# Shaping a nanobody against a Nostoc DUF29 protein

Our target is a DUF29 family protein from Nostoc, or possibly one domain of it. The site is a mostly helical surface where hydrophobic side chains lie among polar and charged ones, several of them acidic. Our binder is a nanobody of 124 residues.

Target sequence: MLNLGLDKLLWLMTQELWDLRRSILDGRYDDALVIVDELELMSRKSYIRNIRSFLIRLIIHLIKNQVEQKLTNSWVASIKGSILEIQDLNLQDNKTSHYVKQGEWEDLLDAAYDAAIDPASAEIFDGLYTPKRLQAMVEKTLIMSVGKDFLNLTYTNSQKSLPGAVDEMLSELPGGQEWQEGK

Starting nanobody: QVQLQQSGGGLVQAGGSLRLSCAASGRTDSSFSMGWFRQAPGKEREFVGGINGGDGSTTYADSVRGRFTISRDDAKATVYLQMNSLKPEDTAVYYCATNEGKFRAFFWGRKLIWGQGTQVTVSS

Modelled complex:
Amino acid sequence: MLNLGLDKLLWLMTQELWDLRRSILDGRYDDALVIVDELELMSRKSYIRNIRSFLIRLIIHLIKNQVEQKLTNSWVASIKGSILEIQDLNLQDNKTSHYVKQGEWEDLLDAAYDAAIDPASAEIFDGLYTPKRLQAMVEKTLIMSVGKDFLNLTYTNSQKSLPGAVDEMLSELPGGQEWQEGK
Amino acid sequence: QVQLQQSGGGLVQAGGSLRLSCAASGRTDSSFSMGWFRQAPGKEREFVGGINGGDGSTTYADSVRGRFTISRDDAKATVYLQMNSLKPEDTAVYYCATNEGKFRAFFWGRKLIWGQGTQVTVSS
């Protein structure tokens, strides 16, 4: 049976590729360039959407860490995995360009924080706090600042060195030293 | 253990400027994070801004963004808070703090080393 969301996206890209091929074969090069621009925009939106999903997951766990004052193996896996996936998605195929530049994170972080409140509220202490109560407990400016610090590591570290840099930063979170030593 | 010595502060008219200093001693490398906090009478202590020990990036609370600037002199192990366009609501005791970590944003969960506090009073 059909996955309508994925099938719709694939159909749209297939249509654009058919139109591009036809434009070239017909010698309509201005039309072809418009289609290339449209495909580039669609690709960028897809990468940004995926990056946003991992960013929300990162922020959820930073909120949980702030409120619960602990760091579990599961939370470490979520934080590290999200950062590694963001680096991979954010680096374009030329391996030198980024979909989101280092100075462009503030709006994405703000939106991710807003999106993270409800899920975090449901998870912290098995849903003890409503979203409104959780918002009053959490230091938004500091959460976004920590998120930005993690993201900045993706620009200064290779895929090989990034996990170690993330571990160093995790060791400074509440429960991070115990996590590092208890393993 | 690091010790923090604050200086600056005082009385200034609204619209004026002040610069606060926070000098670290008792050694550490020059890369640790520093935060500025303030507490007005009868209110809880609030975050004002901070500087990351790693890359030197700064973060500011919304209430001071665009008016306050944090800078660091690594040679003197001193962090500064430049306060411009001061308002009466900026009146508070200002504290610098550090966790001796590289990342300023981890202040929420670590024991902090606090400076002694500096009074800033902004008259209307």

Residues are numbered sequentially along each chain, without an antibody numbering scheme. Every structure and every mutation's effect here is inferred by computation, not measured.

In the starting model, the nanobody's CDR3 loop lays F103, A105 and W108 against the target and forms salt bridges through K102 and R104. CDR2 adds hydrogen bonds, and framework residue F47 rests on target L142. This design is our current lead, and each round mutates whichever design holds that place.

## 1. T59→S and R104→N

How do T59→S and R104→N alter the interaction with the target? The predicted interaction is greatly diminished.

In the current lead, T59 in CDR2 packs against and hydrogen-bonds to target S145, while R104 pairs with target D149. The variant has no reliable placement. Serine keeps a hydroxyl, but asparagine cannot keep a salt bridge, so the lost charge is a suspect, though neither mutation is tested alone.

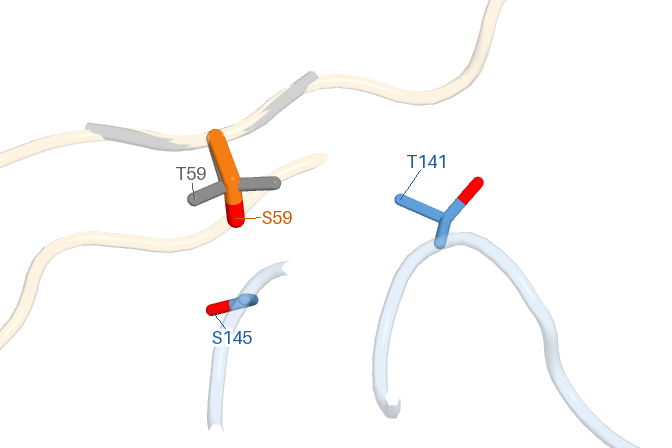
T59→S beside target T141 and S145, with the old side chain gray, the new one orange and target residues blue. In every panel, a dashed line is a polar contact in that particular model; the description keeps to bonds found in a majority of the models.

## 2. G101→T

Does G101→T cost us anything in binding? Yes, much of the predicted binding is lost.

G101 in CDR3 only grazes target E172, so its contacts don't explain why the model can no longer place the binder with confidence. Glycine allows backbone shapes that branched threonine resists, and the loop may need one.

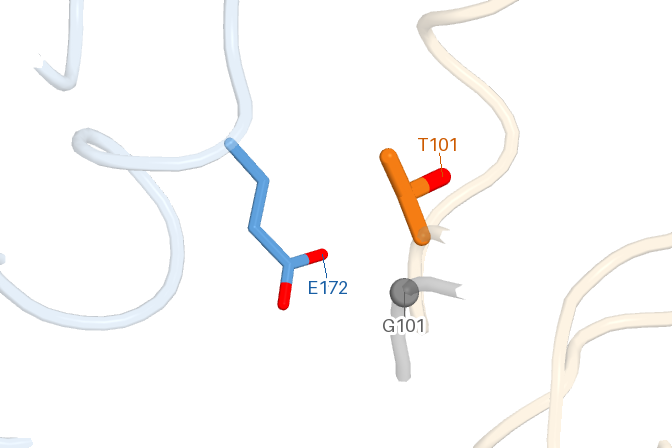
G101→T beside target E172.

## 3. R104→N and W108→E

What is the net effect of R104→N with W108→E? A large net loss in predicted binding.

The binder's W108 hydrogen-bonds to target N65 and lies against Q66, L142, I143, V146 and P174. Glutamate would bring a charge into that largely greasy patch just as the bridge to target D149 is removed. Either could account for the uncertain pose.

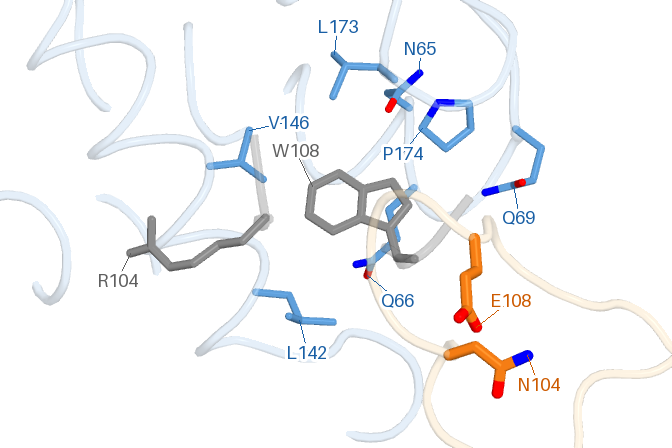
W108→E and R104→N, with target residues including N65, L142, V146 and P174.

## 4. D55→Q and T59→N

What do D55→Q and T59→N do to affinity? They lower the predicted affinity.

These CDR2 positions start with hydrogen bonds to target N152 and S145, respectively. Both new amides can still hydrogen-bond, but their reach and shape may fit less well. Without a dependable pose, we cannot check.

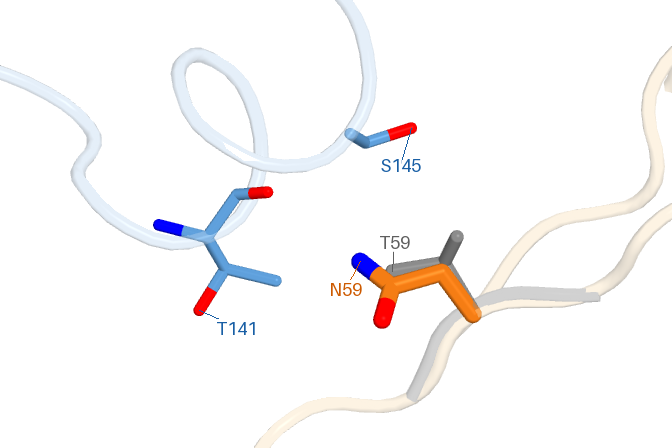
T59→N beside target T141 and S145.

## 5. S57→Y and T59→H

Is binding lost with S57→Y and T59→H? Yes, predicted binding declines steeply.

In CDR2, S57 just brushes target D149 and T59 sits on target S145. Two rings may crowd a space that small side chains occupied, although the variant yields no trustworthy contacts to show it.

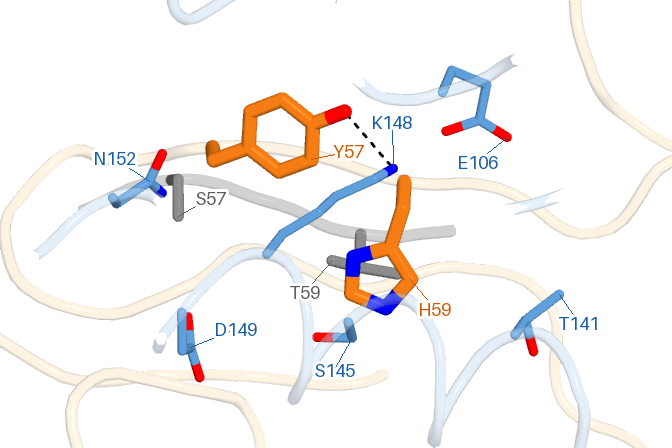
S57→Y and T59→H, with target residues including S145, K148 and D149.

## 6. A105→P and R110→K

How do A105→P and R110→K change the interaction? The modelled interaction is much weaker.

In CDR3, A105 rests on target V146 and R110 skims target E172. The variant finds no clear position. Lysine preserves the charge, whereas proline restricts the backbone and might distort the loop, but we cannot separate their effects.

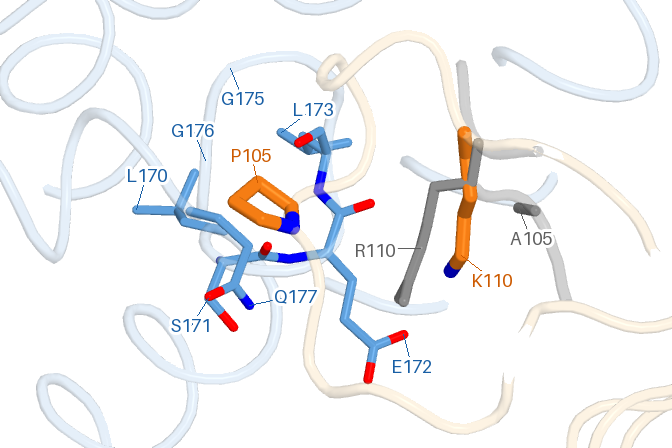
A105→P and R110→K, with target residues including E172 and L173.

## 7. F106→Y and W108→R

Do we pay for F106→Y and W108→R in binding? Yes, the predicted cost is heavy.

The binder's F106 hardly reaches target E172, while W108 covers the hydrophobic patch. No convincing complex emerges. Charges of both signs at position 108 have now accompanied large losses, suggesting a nonpolar preference, though each came with a second mutation.

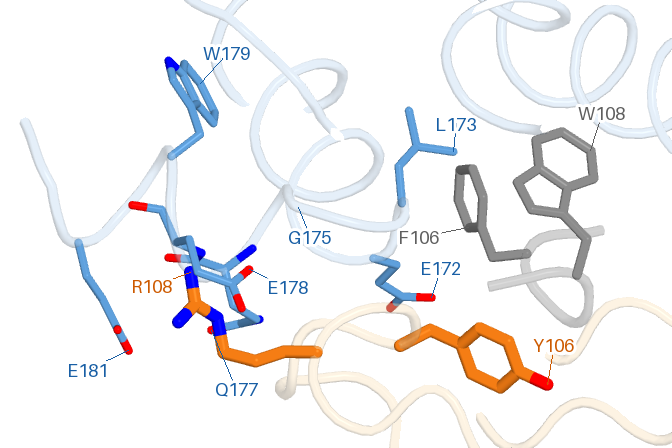
F106→Y and W108→R, with target residues including E172, L173 and W179.

## 8. F103→L and F106→H

Where do F103→L and F106→H leave binding, on balance? At a large predicted loss.

F103 in CDR3 lies against target M169 and E172, with a backbone hydrogen bond to the latter. Leucine offers no flat ring, and histidine makes position 106 more polar. Either might loosen the loop's packing, but the pose is too uncertain to tell.

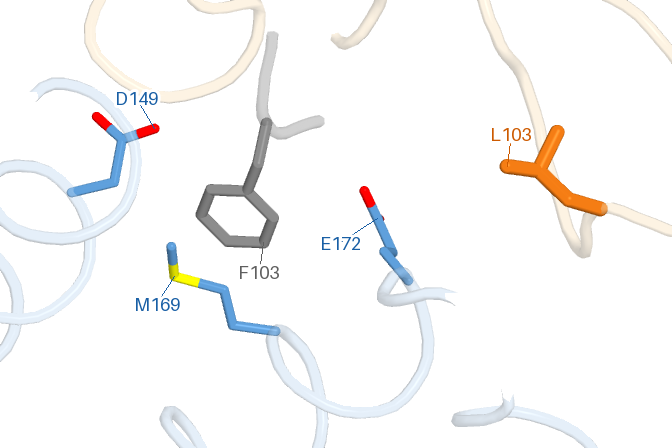
F103→L with target D149, M169 and E172.

## 9. S57→D and R110→N

What happens to affinity with S57→D and R110→N? Predicted affinity rises sharply, and this variant becomes the current lead.

Where the binder's S57 only brushed target D149, D57 forms a salt bridge with target K148. Binder position 110 trades a glancing contact with target E172 for one with Q69. Elsewhere, binder F47 gains packing against target E139 and binder Y60 a backbone hydrogen bond to target T141, although binder R104 now approaches the like charge of K148. The new bridge is an attractive explanation, but the mutations share the credit.

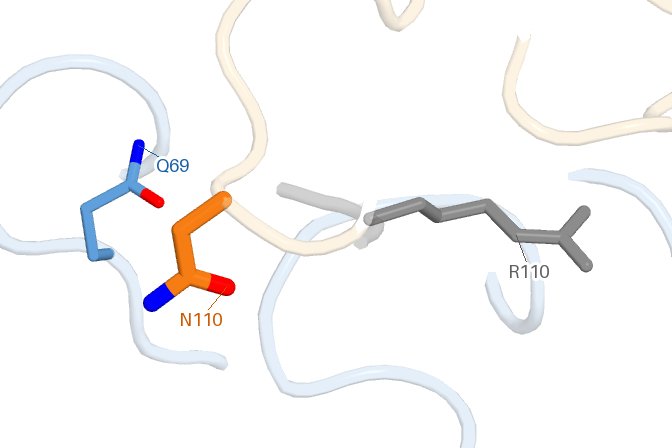
R110→N beside target Q69.

## 10. W108→L

Do we lose binding with W108→L? Yes, predicted binding falls far below that of the current lead.

The binder's W108 now also packs against target L173 and makes a backbone hydrogen bond to target Q69. Leucine stays hydrophobic, but it is smaller and its side chain cannot hydrogen-bond to target N65. The model cannot settle on a placement, suggesting that this version of the loop depends on tryptophan.

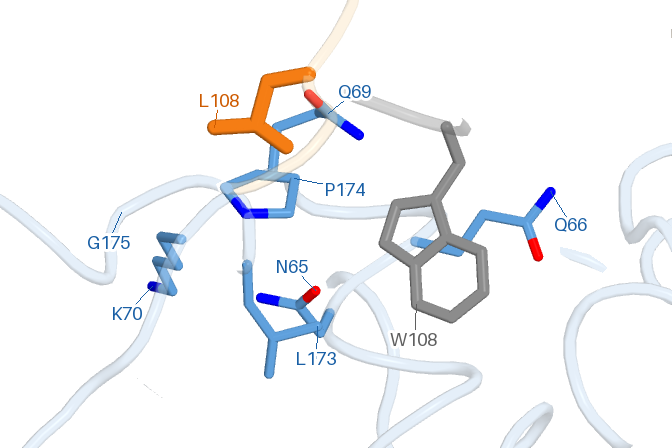
W108→L, with target residues including N65, Q66, Q69 and P174.

## 11. N52→H and G109→P

How does the interaction respond to N52→H and G109→P? It is predicted to weaken greatly.

N52 in CDR2 now only grazes target D149, and G109 in CDR3 skims target Q69 and P174. Such light contacts don't explain the loss of a reliable pose. Histidine's bulk or proline's rigidity could be responsible.

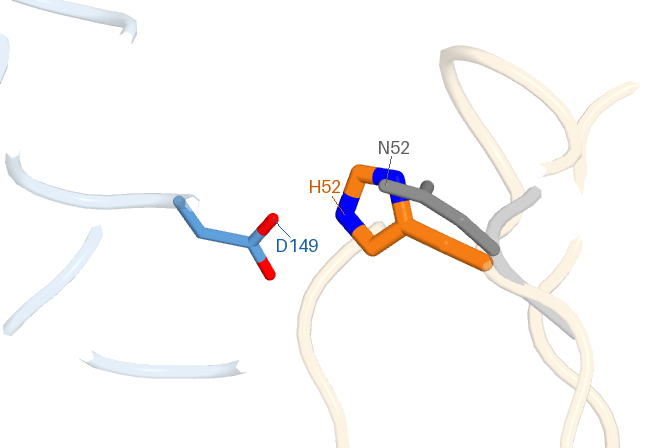
N52→H beside target D149.

## 12. M34→A and W108→L

Is there a binding cost to M34→A with W108→L? Yes, the computed cost is large.

M34 in CDR1 has no steady contact with the target, and the variant's placement is uncertain. W108→L alone already does comparable harm to this lead, so we learn only that alanine at 34 does not rescue it.

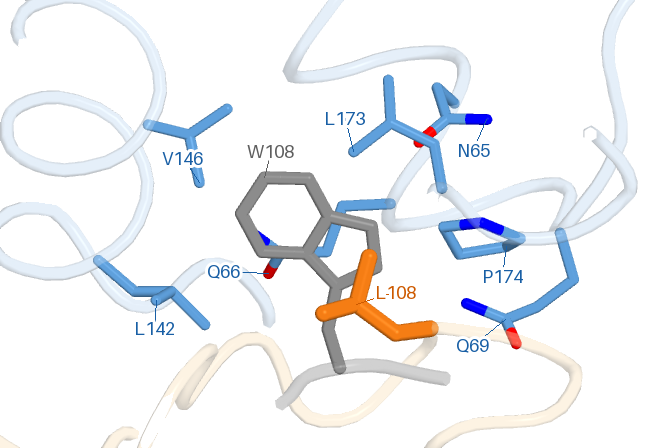
W108→L, with target residues including N65, L142, V146 and L173.

## 13. F106→K

What is the net result of F106→K? A large drop in expected binding.

In the current lead, F106 of CDR3 nestles against target V146, M169, E172 and L173. Lysine might seem a partner for E172, but the other neighbours are hydrophobic. Burying a charge among them is plausibly costly, though we have no firm pose to inspect.

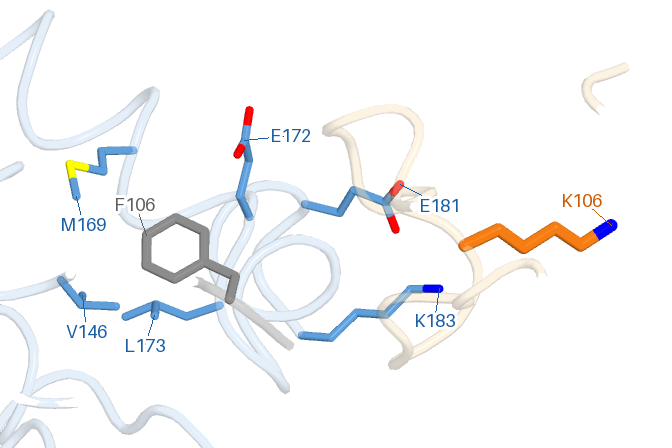
F106→K, with target residues including V146, M169, E172 and L173.

## 14. F106→S and F107→L

What do F106→S and F107→L do to affinity? They raise the predicted affinity, and both join the current lead.

The binder's S106 gives up the ring's packing and merely brushes target E172, while L107 keeps its predecessor's contact with target L142. Binder A105 now packs against target L173, and binder N110 gains packing and a backbone hydrogen bond with target Q69. The hydrogen bonds from binder T59 and Y60 disappear.

So the ring at 106 is dispensable in this combination, and lysine's trouble may have been its charge or length. Perhaps two smaller side chains let CDR3 settle differently.

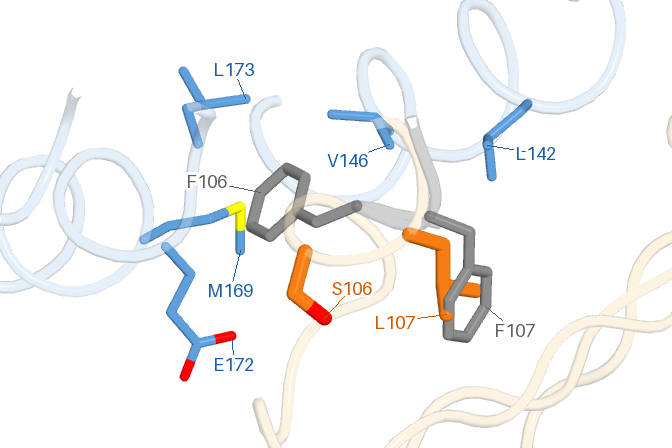
F106→S and F107→L with target L142, V146, M169, E172 and L173.

## 15. F103→D and N110→S

Is binding lost with F103→D and N110→S? Yes, modelled binding declines severely.

The binder's F103 lies across target E168, M169 and E172, and N110 holds target Q69. Aspartate removes the ring and puts a negative charge beside two glutamates. Repulsion is a reasonable inference, but no dependable pose results, and the serine may contribute too.

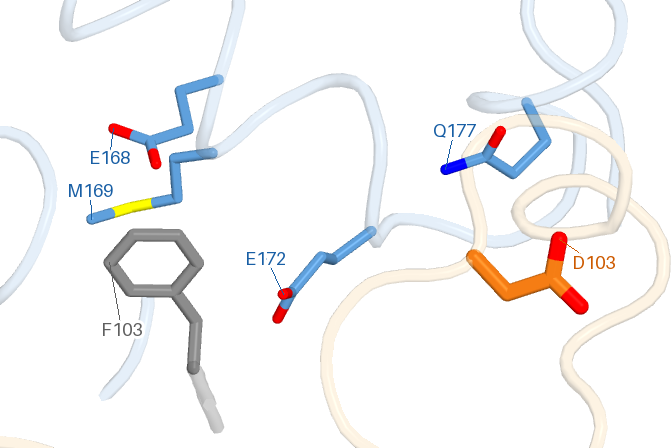
F103→D with target E168, M169, E172 and Q177.

## 16. W108→L

How does W108→L alter the current lead's interaction with the target? The predicted interaction is enhanced, and we carry the mutation forward.

The binder's L108 keeps the packing against target Q66, L142, V146 and P174, along with the backbone hydrogen bond to Q69. It gives up tryptophan's contacts with target L62, I143 and L173 and the hydrogen bond to N65, so contacts alone don't explain the gain.

Recall that this mutation was very damaging in round 10. The two backgrounds differ only by F106→S and F107→L, so those neighbours change what position 108 accepts, perhaps by reseating the loop.

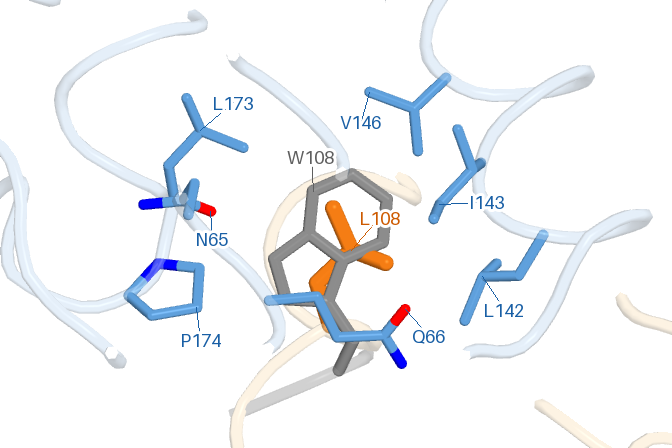
W108→L, with target residues including Q66, L142, V146 and P174.

## 17. G109→S

Does G109→S cost us any binding? Yes, a great deal is predicted to be lost.

Like glycine, the binder's S109 only skims target Q69 and P174. The differences lie elsewhere: binder D57 loses its bridge to target K148, and binder D62 approaches the like charge of target E106. Binder K102 regains a bridge to target E168 and binder R104 moves clear of K148, evidently without compensating. A backbone change at this glycine may shift the whole nanobody.

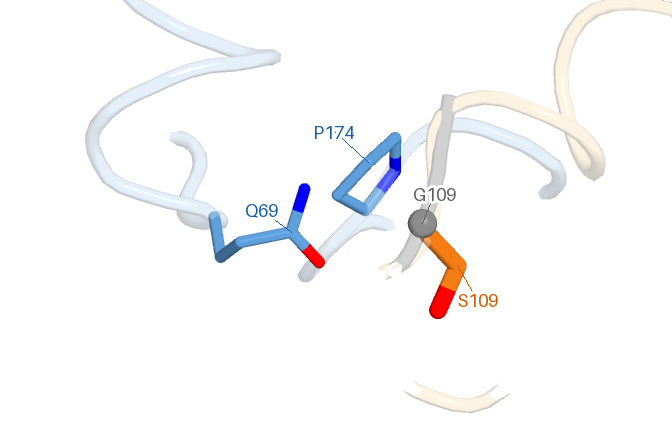
G109→S beside target Q69 and P174.

## 18. G101→E

What is the net effect of G101→E? A large net loss in computed binding.

The binder's G101 still only grazes target E172, and the variant cannot be placed reliably. Glutamate could repel E172, but neutral threonine also fared badly here. A need for glycine's small size or flexibility fits both results.

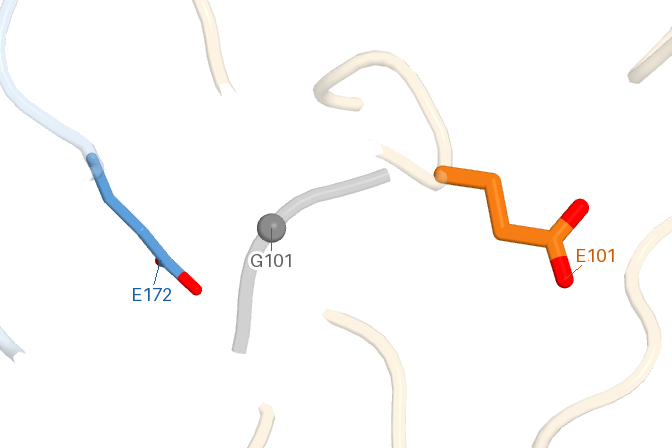
G101→E beside target E172.

## What this target wants from a binder

The best design is the lead from round 16, carrying S57→D, F106→S, F107→L, W108→L and R110→N. It is predicted to bind far better than the start, and its interface is modelled with confidence.

Final nanobody: QVQLQQSGGGLVQAGGSLRLSCAASGRTDSSFSMGWFRQAPGKEREFVGGINGGDGDTTYADSVRGRFTISRDDAKATVYLQMNSLKPEDTAVYYCATNEGKFRASLLGNKLIWGQGTQVTVSS

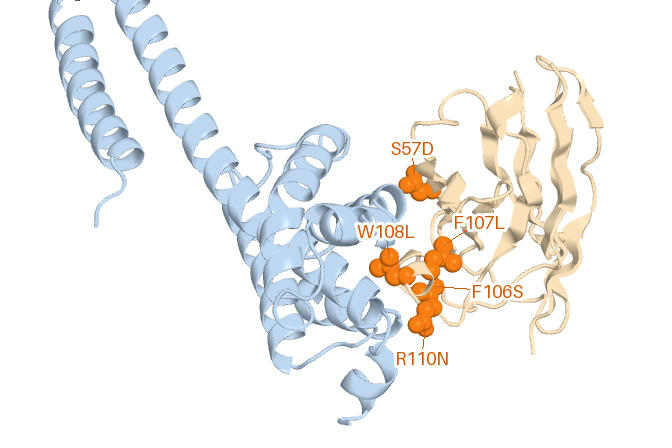
The whole final complex, with the target pale blue, the binder pale orange and side chains that differ from the start as orange spheres.

The predictions favor hydrophobic packing led by CDR3. Binder F103 supplies a ring against target E168, M169 and E172, and the small A105 meets target L173. Binder L107 and framework F47 cover target L142, while L108 spans target Q66, L142, V146 and P174. Leucine is favored at 108 only alongside S106 and L107; with phenylalanines there, tryptophan does far better.

Around that core, they favor matched polar partners: an acidic binder residue at 57 for target K148, a basic one at 104 for target D149, and a compact threonine at 59 against target S145. Backbone hydrogen bonds tie binder K102, F103 and S106 to target E172, and binder N110 to target Q69.

They disfavor replacing the binder's glycines at 101 and 109 or putting lysine at 106. Less directly, since these came in pairs, they also argue against a charge at 108, an acid at 103, rings at 57 and 59, and prolines at 105 and 109.